# Minibinder variants against a DUF4142 domain-containing protein

Target, a DUF4142 domain-containing protein from Pseudomonadota: MGATTAAPMGATSGAMPGKNMRADAGMLRDIAHANLAEIATGKLAAEKATNPKVKEFAQQMVDDHTKALDEVNQLAQTKDVKLPTEPDLKHKASMAKLKLMSGNTFDKSYVKNAGVGDHVATEKLLMKTQSTARDADVKALAGKMLPVVQGHLKHARELDGMVAAK

Starting binder: MAEPAAFVARMVDRFASLPRVRRFEDEAAGDPDSVEGILRIILRVLAKFEDLLTPEERALLRRYLRQ

Predicted starting complex, target first:
Amino acid sequence: MGATTAAPMGATSGAMPGKNMRADAGMLRDIAHANLAEIATGKLAAEKATNPKVKEFAQQMVDDHTKALDEVNQLAQTKDVKLPTEPDLKHKASMAKLKLMSGNTFDKSYVKNAGVGDHVATEKLLMKTQSTARDADVKALAGKMLPVVQGHLKHARELDGMVAAK
Amino acid sequence: MAEPAAFVARMVDRFASLPRVRRFEDEAAGDPDSVEGILRIILRVLAKFEDLLTPEERALLRRYLRQ
Repeated sequence: MGATTAAPMGATSGAMPGKNMRADAGMLRDIAHANLAEIATGKLAAEKATNPKVKEFAQQMVDDHTKALDEVNQLAQTKDVKLPTEPDLKHKASMAKLKLMSGNTFDKSYVKNAGVGDHVATEKLLMKTQSTARDADVKALAGKMLPVVQGHLKHARELDGMVAAK
Repeated sequence: MAEPAAFVARMVDRFASLPRVRRFEDEAAGDPDSVEGILRIILRVLAKFEDLLTPEERALLRRYLRQ
């Protein structure tokens, strides 16, 4: 029985990265939104948080996500992809809520939402981008950011446990 | 829904600068998934400070909470 398994992958070399960017542009846009939200919210928390460890974490979020956003913007520019420059409406509303809070209530809300919740979502986004993006540079960017975001998430979970105990 | 968001933004900017608002209770730490849900939480919080609102602002707040 000479059943021949067809080679499932013929020669597919030569796919141009630029042609694949339409599929990936949405993922880059979502990654840009995530970084913009963490930067804006982190700046607010660096000023308003009362717990010194939360202030330090917030400043780290500003620094790390600013560096990450710079890399996303550089890649998008070389790929001719237009990115947002402001957080989305949901995160703008979340920041408005935070502005009304202070003290321990502020610290708890920032760590729970921007620290844990948003980083869980960003980790999922980066894993999806790394596995499904068609552009090699987009895959590489997601792979570079993922361990940084995972480190942030671990730290945020520790802080979440600490501020909830108070 | 742009009107409730603009109203909230104005009230938040004014209220965030007031010393009295700093004693915010430990309420609604988690954010709901929708913009409308987050705005509704903010509107309910503002209702606790009605004495700081003008009559016109109170009327707008009550209207938006009914939506």

All structures and effects on binding described here are computed, not measured.

## Trial 1: position 8

The binder receives tyrosine in place of Val8, a first-helix residue that grazes target Ala96. The replacement is predicted to improve binding and becomes the baseline. Tyr8 makes no steady target contact, so its effect may be indirect. Binder Glu25 gains contacts with target Met101 and Ser102, Arg22 loses its hydrogen bond to Ser102, and binder Asp31 trades target Ser94 and Lys97 for a salt bridge with Lys112.

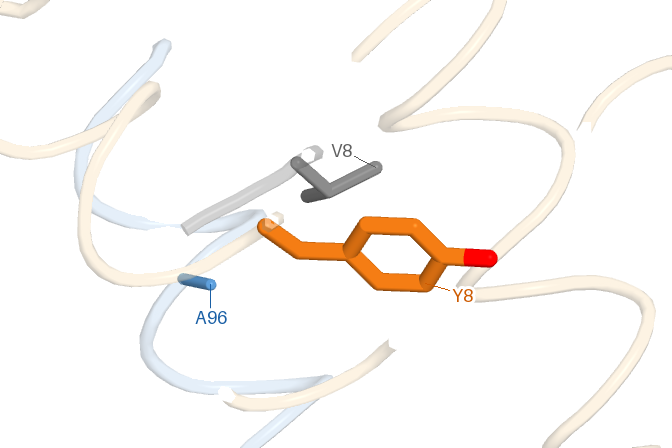
Tyrosine (orange) in place of Val8 (gray), with target Ala96 (blue). Dashes in these pictures mark polar contacts in a single prediction; the text goes by what most predictions agree on, which may be fewer bonds.

## Trial 2: position 9

Glutamate goes in place of binder Ala9, which has no steady target contact. Predicted binding improves, and Glu9 joins Tyr8 in the baseline. It only brushes target Lys92, but attraction between their opposite charges could help without close packing.

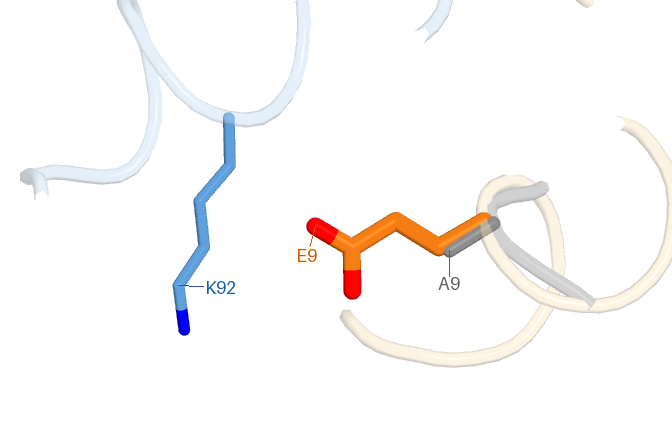
Glutamate in place of Ala9, with target Lys92.

## Trial 3: position 12

This trial puts isoleucine in place of Val12, which rests against target Ala96, Lys99 and Leu100. It is predicted to impair binding greatly, and the baseline stands. Isoleucine touches the same three residues, so the contacts do not explain the loss; perhaps its extra carbon crowds a snug site.

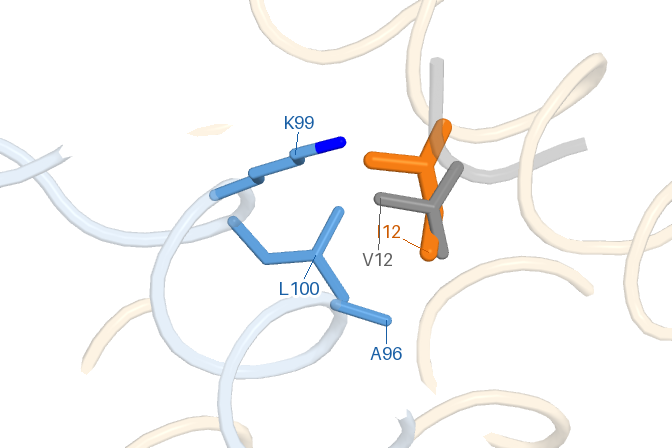
Isoleucine in place of Val12, with target Ala96, Lys99 and Leu100.

## Trial 4: position 24

The binder's second helix takes tyrosine in place of Phe24, which has no lasting contact with the target. Predicted binding is essentially unchanged, and the baseline keeps phenylalanine. The added hydroxyl apparently finds no partner on the target.

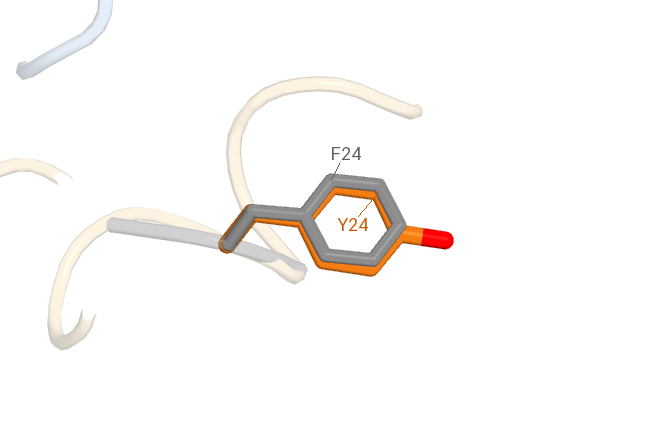
Tyrosine in place of Phe24, with no target residue near enough to show.

## Trial 5: position 42

Tryptophan goes in place of Ile42, which lies on the binder's third helix against target Ala93, Ala96 and Lys97. The replacement is predicted to impair binding severely and is dropped. The variant cannot be placed reliably on the target. The two small alanines probably let the helices approach too closely to admit an indole ring.

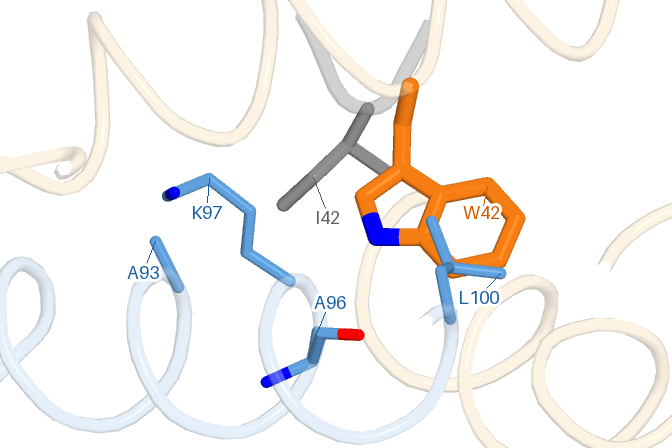
Tryptophan in place of Ile42, overlaid on the baseline complex, with target Ala93, Ala96, Lys97 and Leu100.

## Trial 6: positions 24 and 35

Two binder replacements come together: tyrosine in place of Phe24, which has no steady target partner, and leucine in place of Val35, which contacts target Leu89 and Lys90. The pair is predicted to impair binding sharply, and neither is kept. The modelled complex is uncertain. Since Tyr24 alone is neutral, suspicion falls on the longer side chain at position 35.

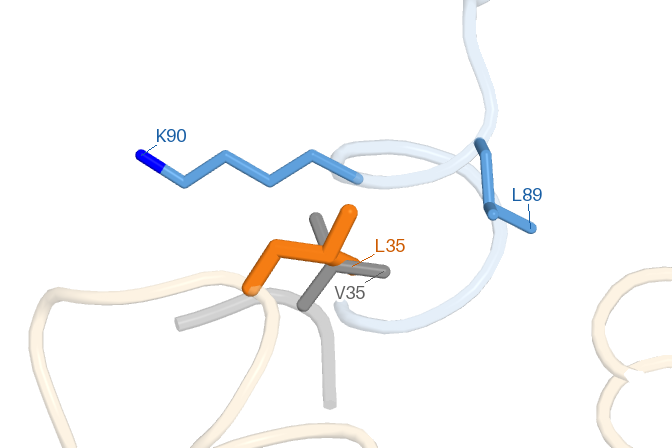
Leucine in place of Val35, with target Leu89 and Lys90.

## Trial 7: position 8

The binder takes alanine in place of Tyr8, which in the current baseline lies against target Ala93 and Ala96. Predicted binding is much impaired, so tyrosine stays. Ala8 keeps no steady contact and the binder shifts. Its Ala29 gains backbone hydrogen bonds, but its Glu25 and Asp31 lose their bonds to target Ser102 and Lys112. A methyl group may be too small to support the previous arrangement.

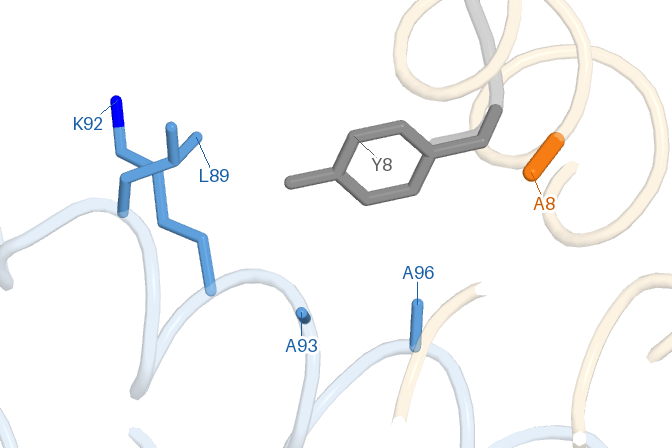
Alanine in place of Tyr8, with target Leu89, Lys92, Ala93 and Ala96.

## Trial 8: position 13

Here the first helix carries tryptophan in place of Asp13, which forms a salt bridge with target Lys99. This is predicted to impair binding heavily, leaving the baseline unchanged. Trp13 finds no steady partner, and a new contact between binder Glu25 and target Thr105 apparently cannot make up for the lost charge pair.

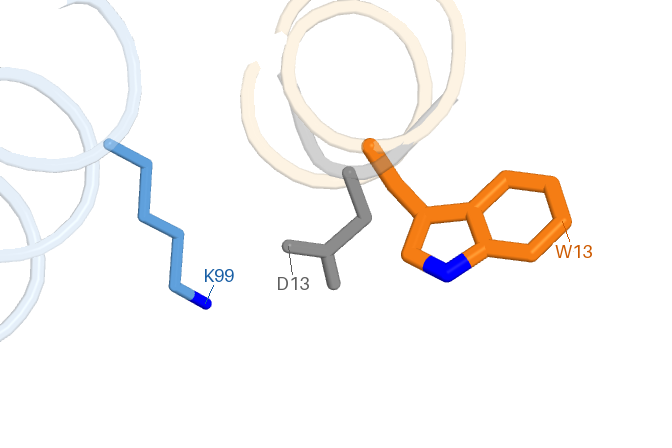
Tryptophan in place of Asp13, with target Lys99.

## Trial 9: position 45

Tyrosine goes in place of Val45, a third-helix residue that leans on target Leu100. Predicted binding suffers greatly, and valine is retained. No dependable arrangement of the complex emerges, so new contacts cannot be assigned. A large ring with a polar tip may fit poorly where a compact aliphatic group meets leucine.

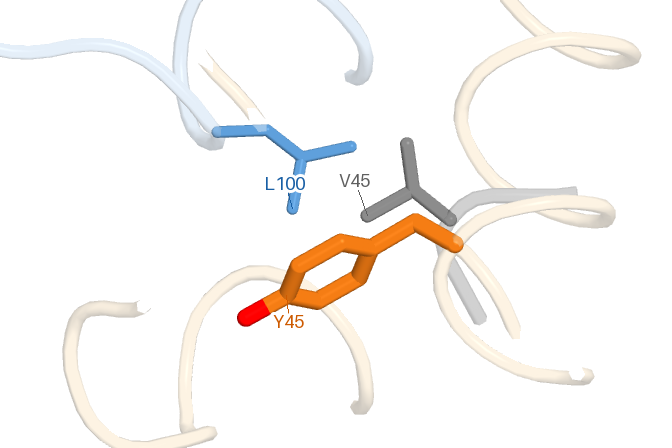
Tyrosine in place of Val45, overlaid on the baseline complex, with target Leu100.

## Trial 10: position 9

This variant has valine in place of Glu9, which lightly touches target Lys92. It is predicted to impair binding and is set aside. Val9 has no steady target contact. Both alanine and valine fare worse than glutamate here, consistent with a benefit from negative charge near the lysine.

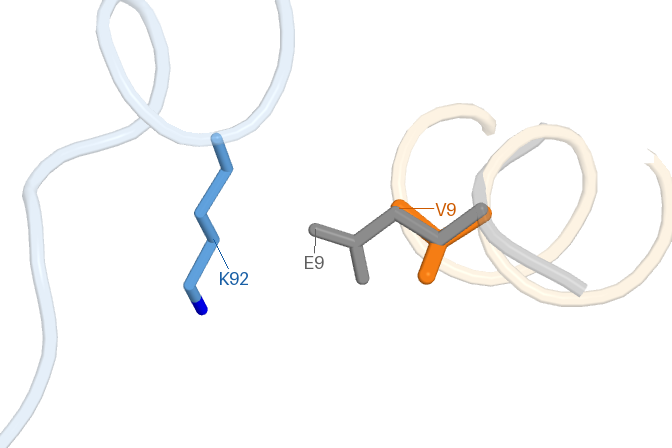
Valine in place of Glu9, with target Lys92.

## Trial 11: position 35

The third helix receives proline in place of Val35, which sits against target Leu89 and Lys90. A large impairment of binding is predicted, and the baseline holds. Pro35 reaches only Lys90, while binder Glu25 and Asp31 lose hydrogen bonds to the target's Ser102 backbone and Asn113, respectively. Proline's constrained ring may alter how the start of this helix sits.

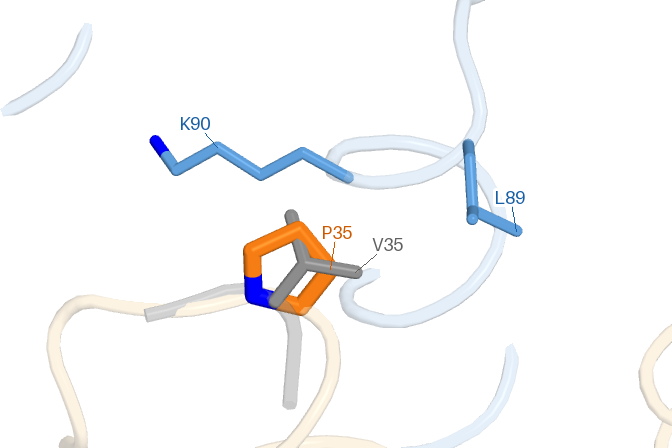
Proline in place of Val35, with target Leu89 and Lys90.

## Trial 12: position 28

Glutamine goes in place of Ala28, a second-helix residue whose backbone hydrogen-bonds to target Lys97. The replacement is predicted to impair binding strongly and is not kept. Gln28 loses that bond and only skims target Lys97 and Met101. Binder Arg22 and Asp31 gain polar contacts, but Val21 and Glu25 lose their links to target Leu100 and Ser102. The longer side chain probably disturbs a close backbone approach.

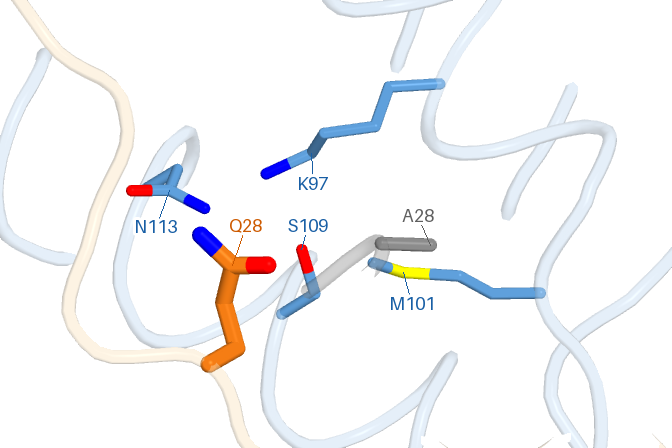
Glutamine in place of Ala28, binders superimposed, with target Lys97, Met101, Ser109 and Asn113.

## Trial 13: positions 5 and 8

The first helix takes valine in place of Ala5, which has no steady target contact, and valine in place of Tyr8, which contacts target Ala93 and Ala96. Together they are predicted to improve binding, and both enter the baseline.

Binder Val5 and Ala2 now meet target Leu89, and the backbone of binder Asp33 hydrogen-bonds to target Lys90. Val8 just grazes Ala96, while binder Leu39 and Ile42 lose contact with Ala93. Better nonpolar coverage of Leu89 is a plausible reason, though the two replacements cannot be credited separately.

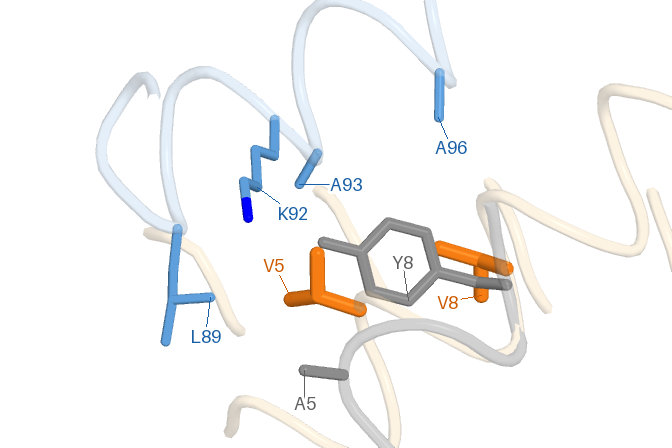
Valines in place of Ala5 and Tyr8, with target Leu89, Lys92, Ala93 and Ala96.

## Trial 14: position 38

This trial puts valine in place of Ile38, a third-helix residue nestled among target Lys90, Ala93 and Lys97. Predicted binding is severely impaired, so isoleucine remains. The binder docks differently, with Val38 against target Lys92 and Ala96. Although valine is just one carbon smaller, the original fit seems to need isoleucine's reach.

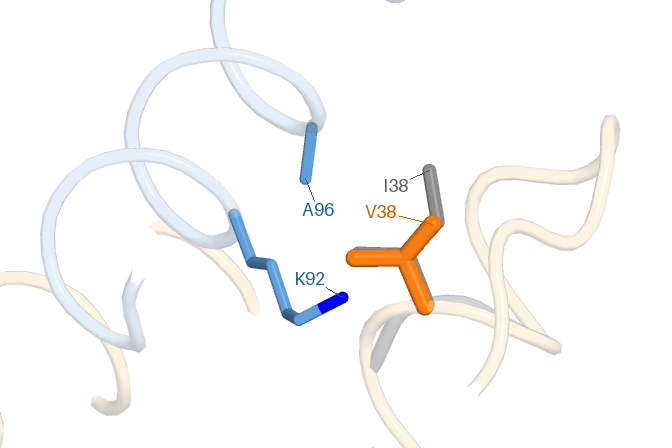
Valine in place of Ile38, binders superimposed, with target Lys92 and Ala96.

## Trial 15: positions 33 and 38

The binder carries glutamine in place of Asp33, a loop residue whose backbone bonds to target Lys90, and glutamine in place of Ile38, which contacts target Lys90, Ala93 and Lys97. The combination is predicted to impair binding greatly and is discarded.

In a different binding arrangement, Gln33 brushes target Lys99, while Gln38 touches target Ala96 and hydrogen-bonds to the Lys92 backbone. Losing Ile38 could be enough, given the previous trial, but Gln33 may also contribute.

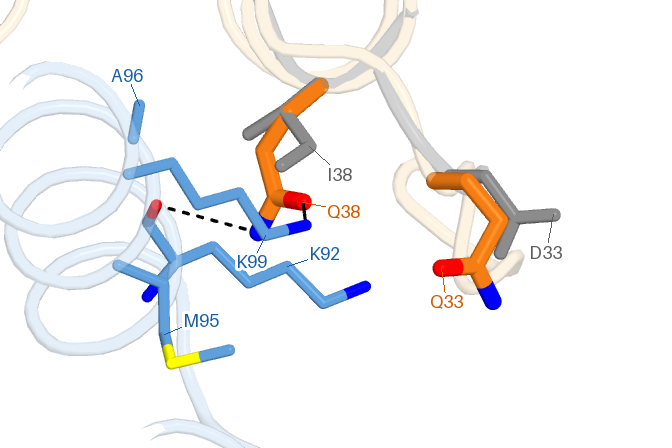
Glutamines in place of Asp33 and Ile38, binders superimposed, with target Lys92, Met95, Ala96 and Lys99.

## Trial 16: position 8

Histidine goes in place of binder Val8, which has marginal contact with target Ala96. It is predicted to impair binding, and valine stays. His8 has no steady partner; binder Met1 gains contact with target Leu89, while binder Glu25 loses target Met101. Direct contacts do not readily explain the preferences at this position, and neither does size alone.

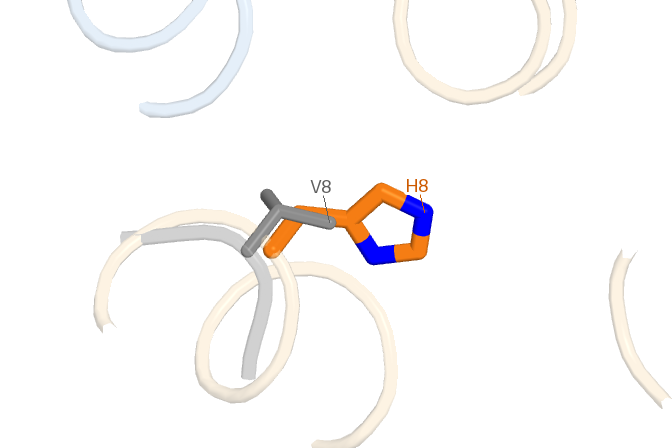
Histidine in place of Val8, with no target residue near enough to show.

## Trial 17: position 2

Near the binder's N terminus, leucine goes in place of Ala2, which rests on target Leu89. Predicted binding falls steeply, and the baseline keeps alanine. Despite its size, Leu2 scarcely reaches Leu89. The binder shifts and its Glu25 loses contacts with target Met101 and Ser102, suggesting that bulk at one edge can unseat another.

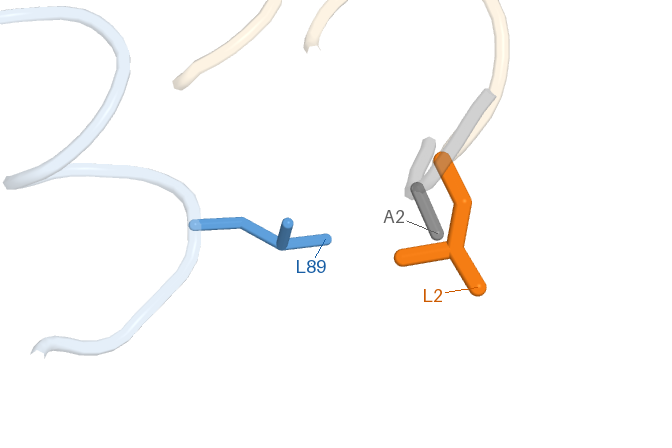
Leucine in place of Ala2, with target Leu89.

## Trial 18: position 12

This variant has aspartate in place of Val12, the neighbour of target Ala96, Lys99 and Leu100. It is predicted to impair binding substantially and is not carried forward. Asp12 keeps Ala96 and Lys99 but loses Leu100. Although contacts form elsewhere, binder Asp13 and Ala16 let go of Lys99, and Ala2 of target Leu89. Burying a carboxylate in this largely nonpolar site is probably costly, even beside a lysine.

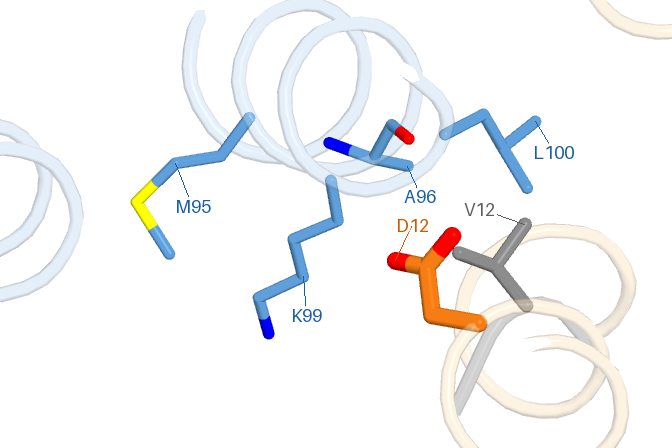
Aspartate in place of Val12, with target Met95, Ala96, Lys99 and Leu100.

## Trial 19: position 31

Alanine goes in place of Asp31, a binder loop residue that forms a salt bridge with target Lys112 and a hydrogen bond with Asn113. The replacement is predicted to impair binding greatly, and aspartate is retained. The binder settles differently, with Ala31 faintly touching target Glu86. The carboxylate's interactions likely help hold the loop in position.

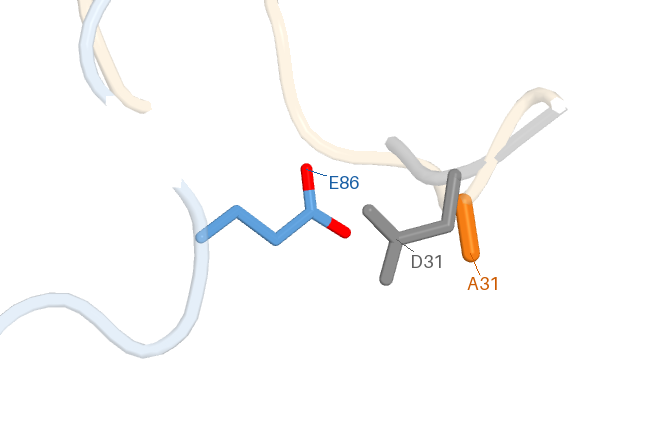
Alanine in place of Asp31, binders superimposed, with target Glu86.

## The final design and what the target favors

The best design is the baseline from trial 13, with valine in place of Ala5 and glutamate in place of Ala9; position 8 is back to its starting valine. It is predicted to bind far better than the starting binder.

Final binder: MAEPVAFVERMVDRFASLPRVRRFEDEAAGDPDSVEGILRIILRVLAKFEDLLTPEERALLRRYLRQ

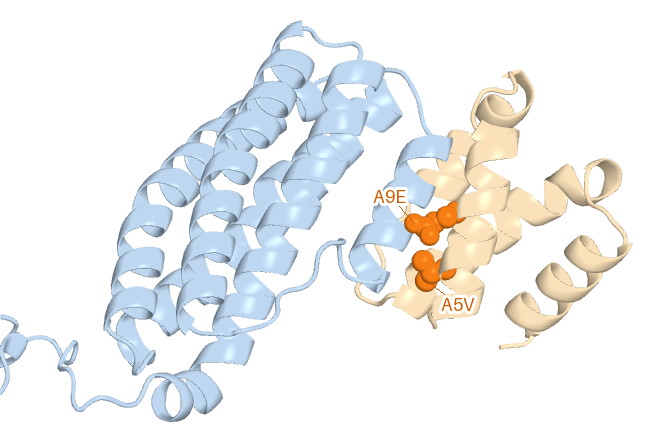
The final complex, with the target pale blue, the binder pale orange, and binder Val5 and Glu9 as orange spheres.

The predictions favor closely fitted aliphatic side chains along the target helix from Leu89 to Leu100. On the binder's first helix, Ala2 and Val5 cover Leu89, and Val12 meets Ala96, Lys99 and Leu100. On its third, Val35, Ile38, Ile41, Ile42 and Val45 form a strip across target Lys90, Ala93, Ala96, Lys97 and Leu100.

Around this core, they favor acidic binder residues: Glu9 near target Lys92, Asp13 paired with Lys99, Glu25 bonded to Ser102, and Asp31 engaging Lys112 and Asn113. Small residues appear to suit binder positions 28 and 30, where the backbone bonds to target Lys97.

They disfavor added bulk at binder positions 2, 12, 28, 42, 45 and probably 35, as well as proline at 35, a shorter side chain at 38, aspartate at 12, alanine or histidine at 8, and removal of the negative charge at 9, 13 or 31.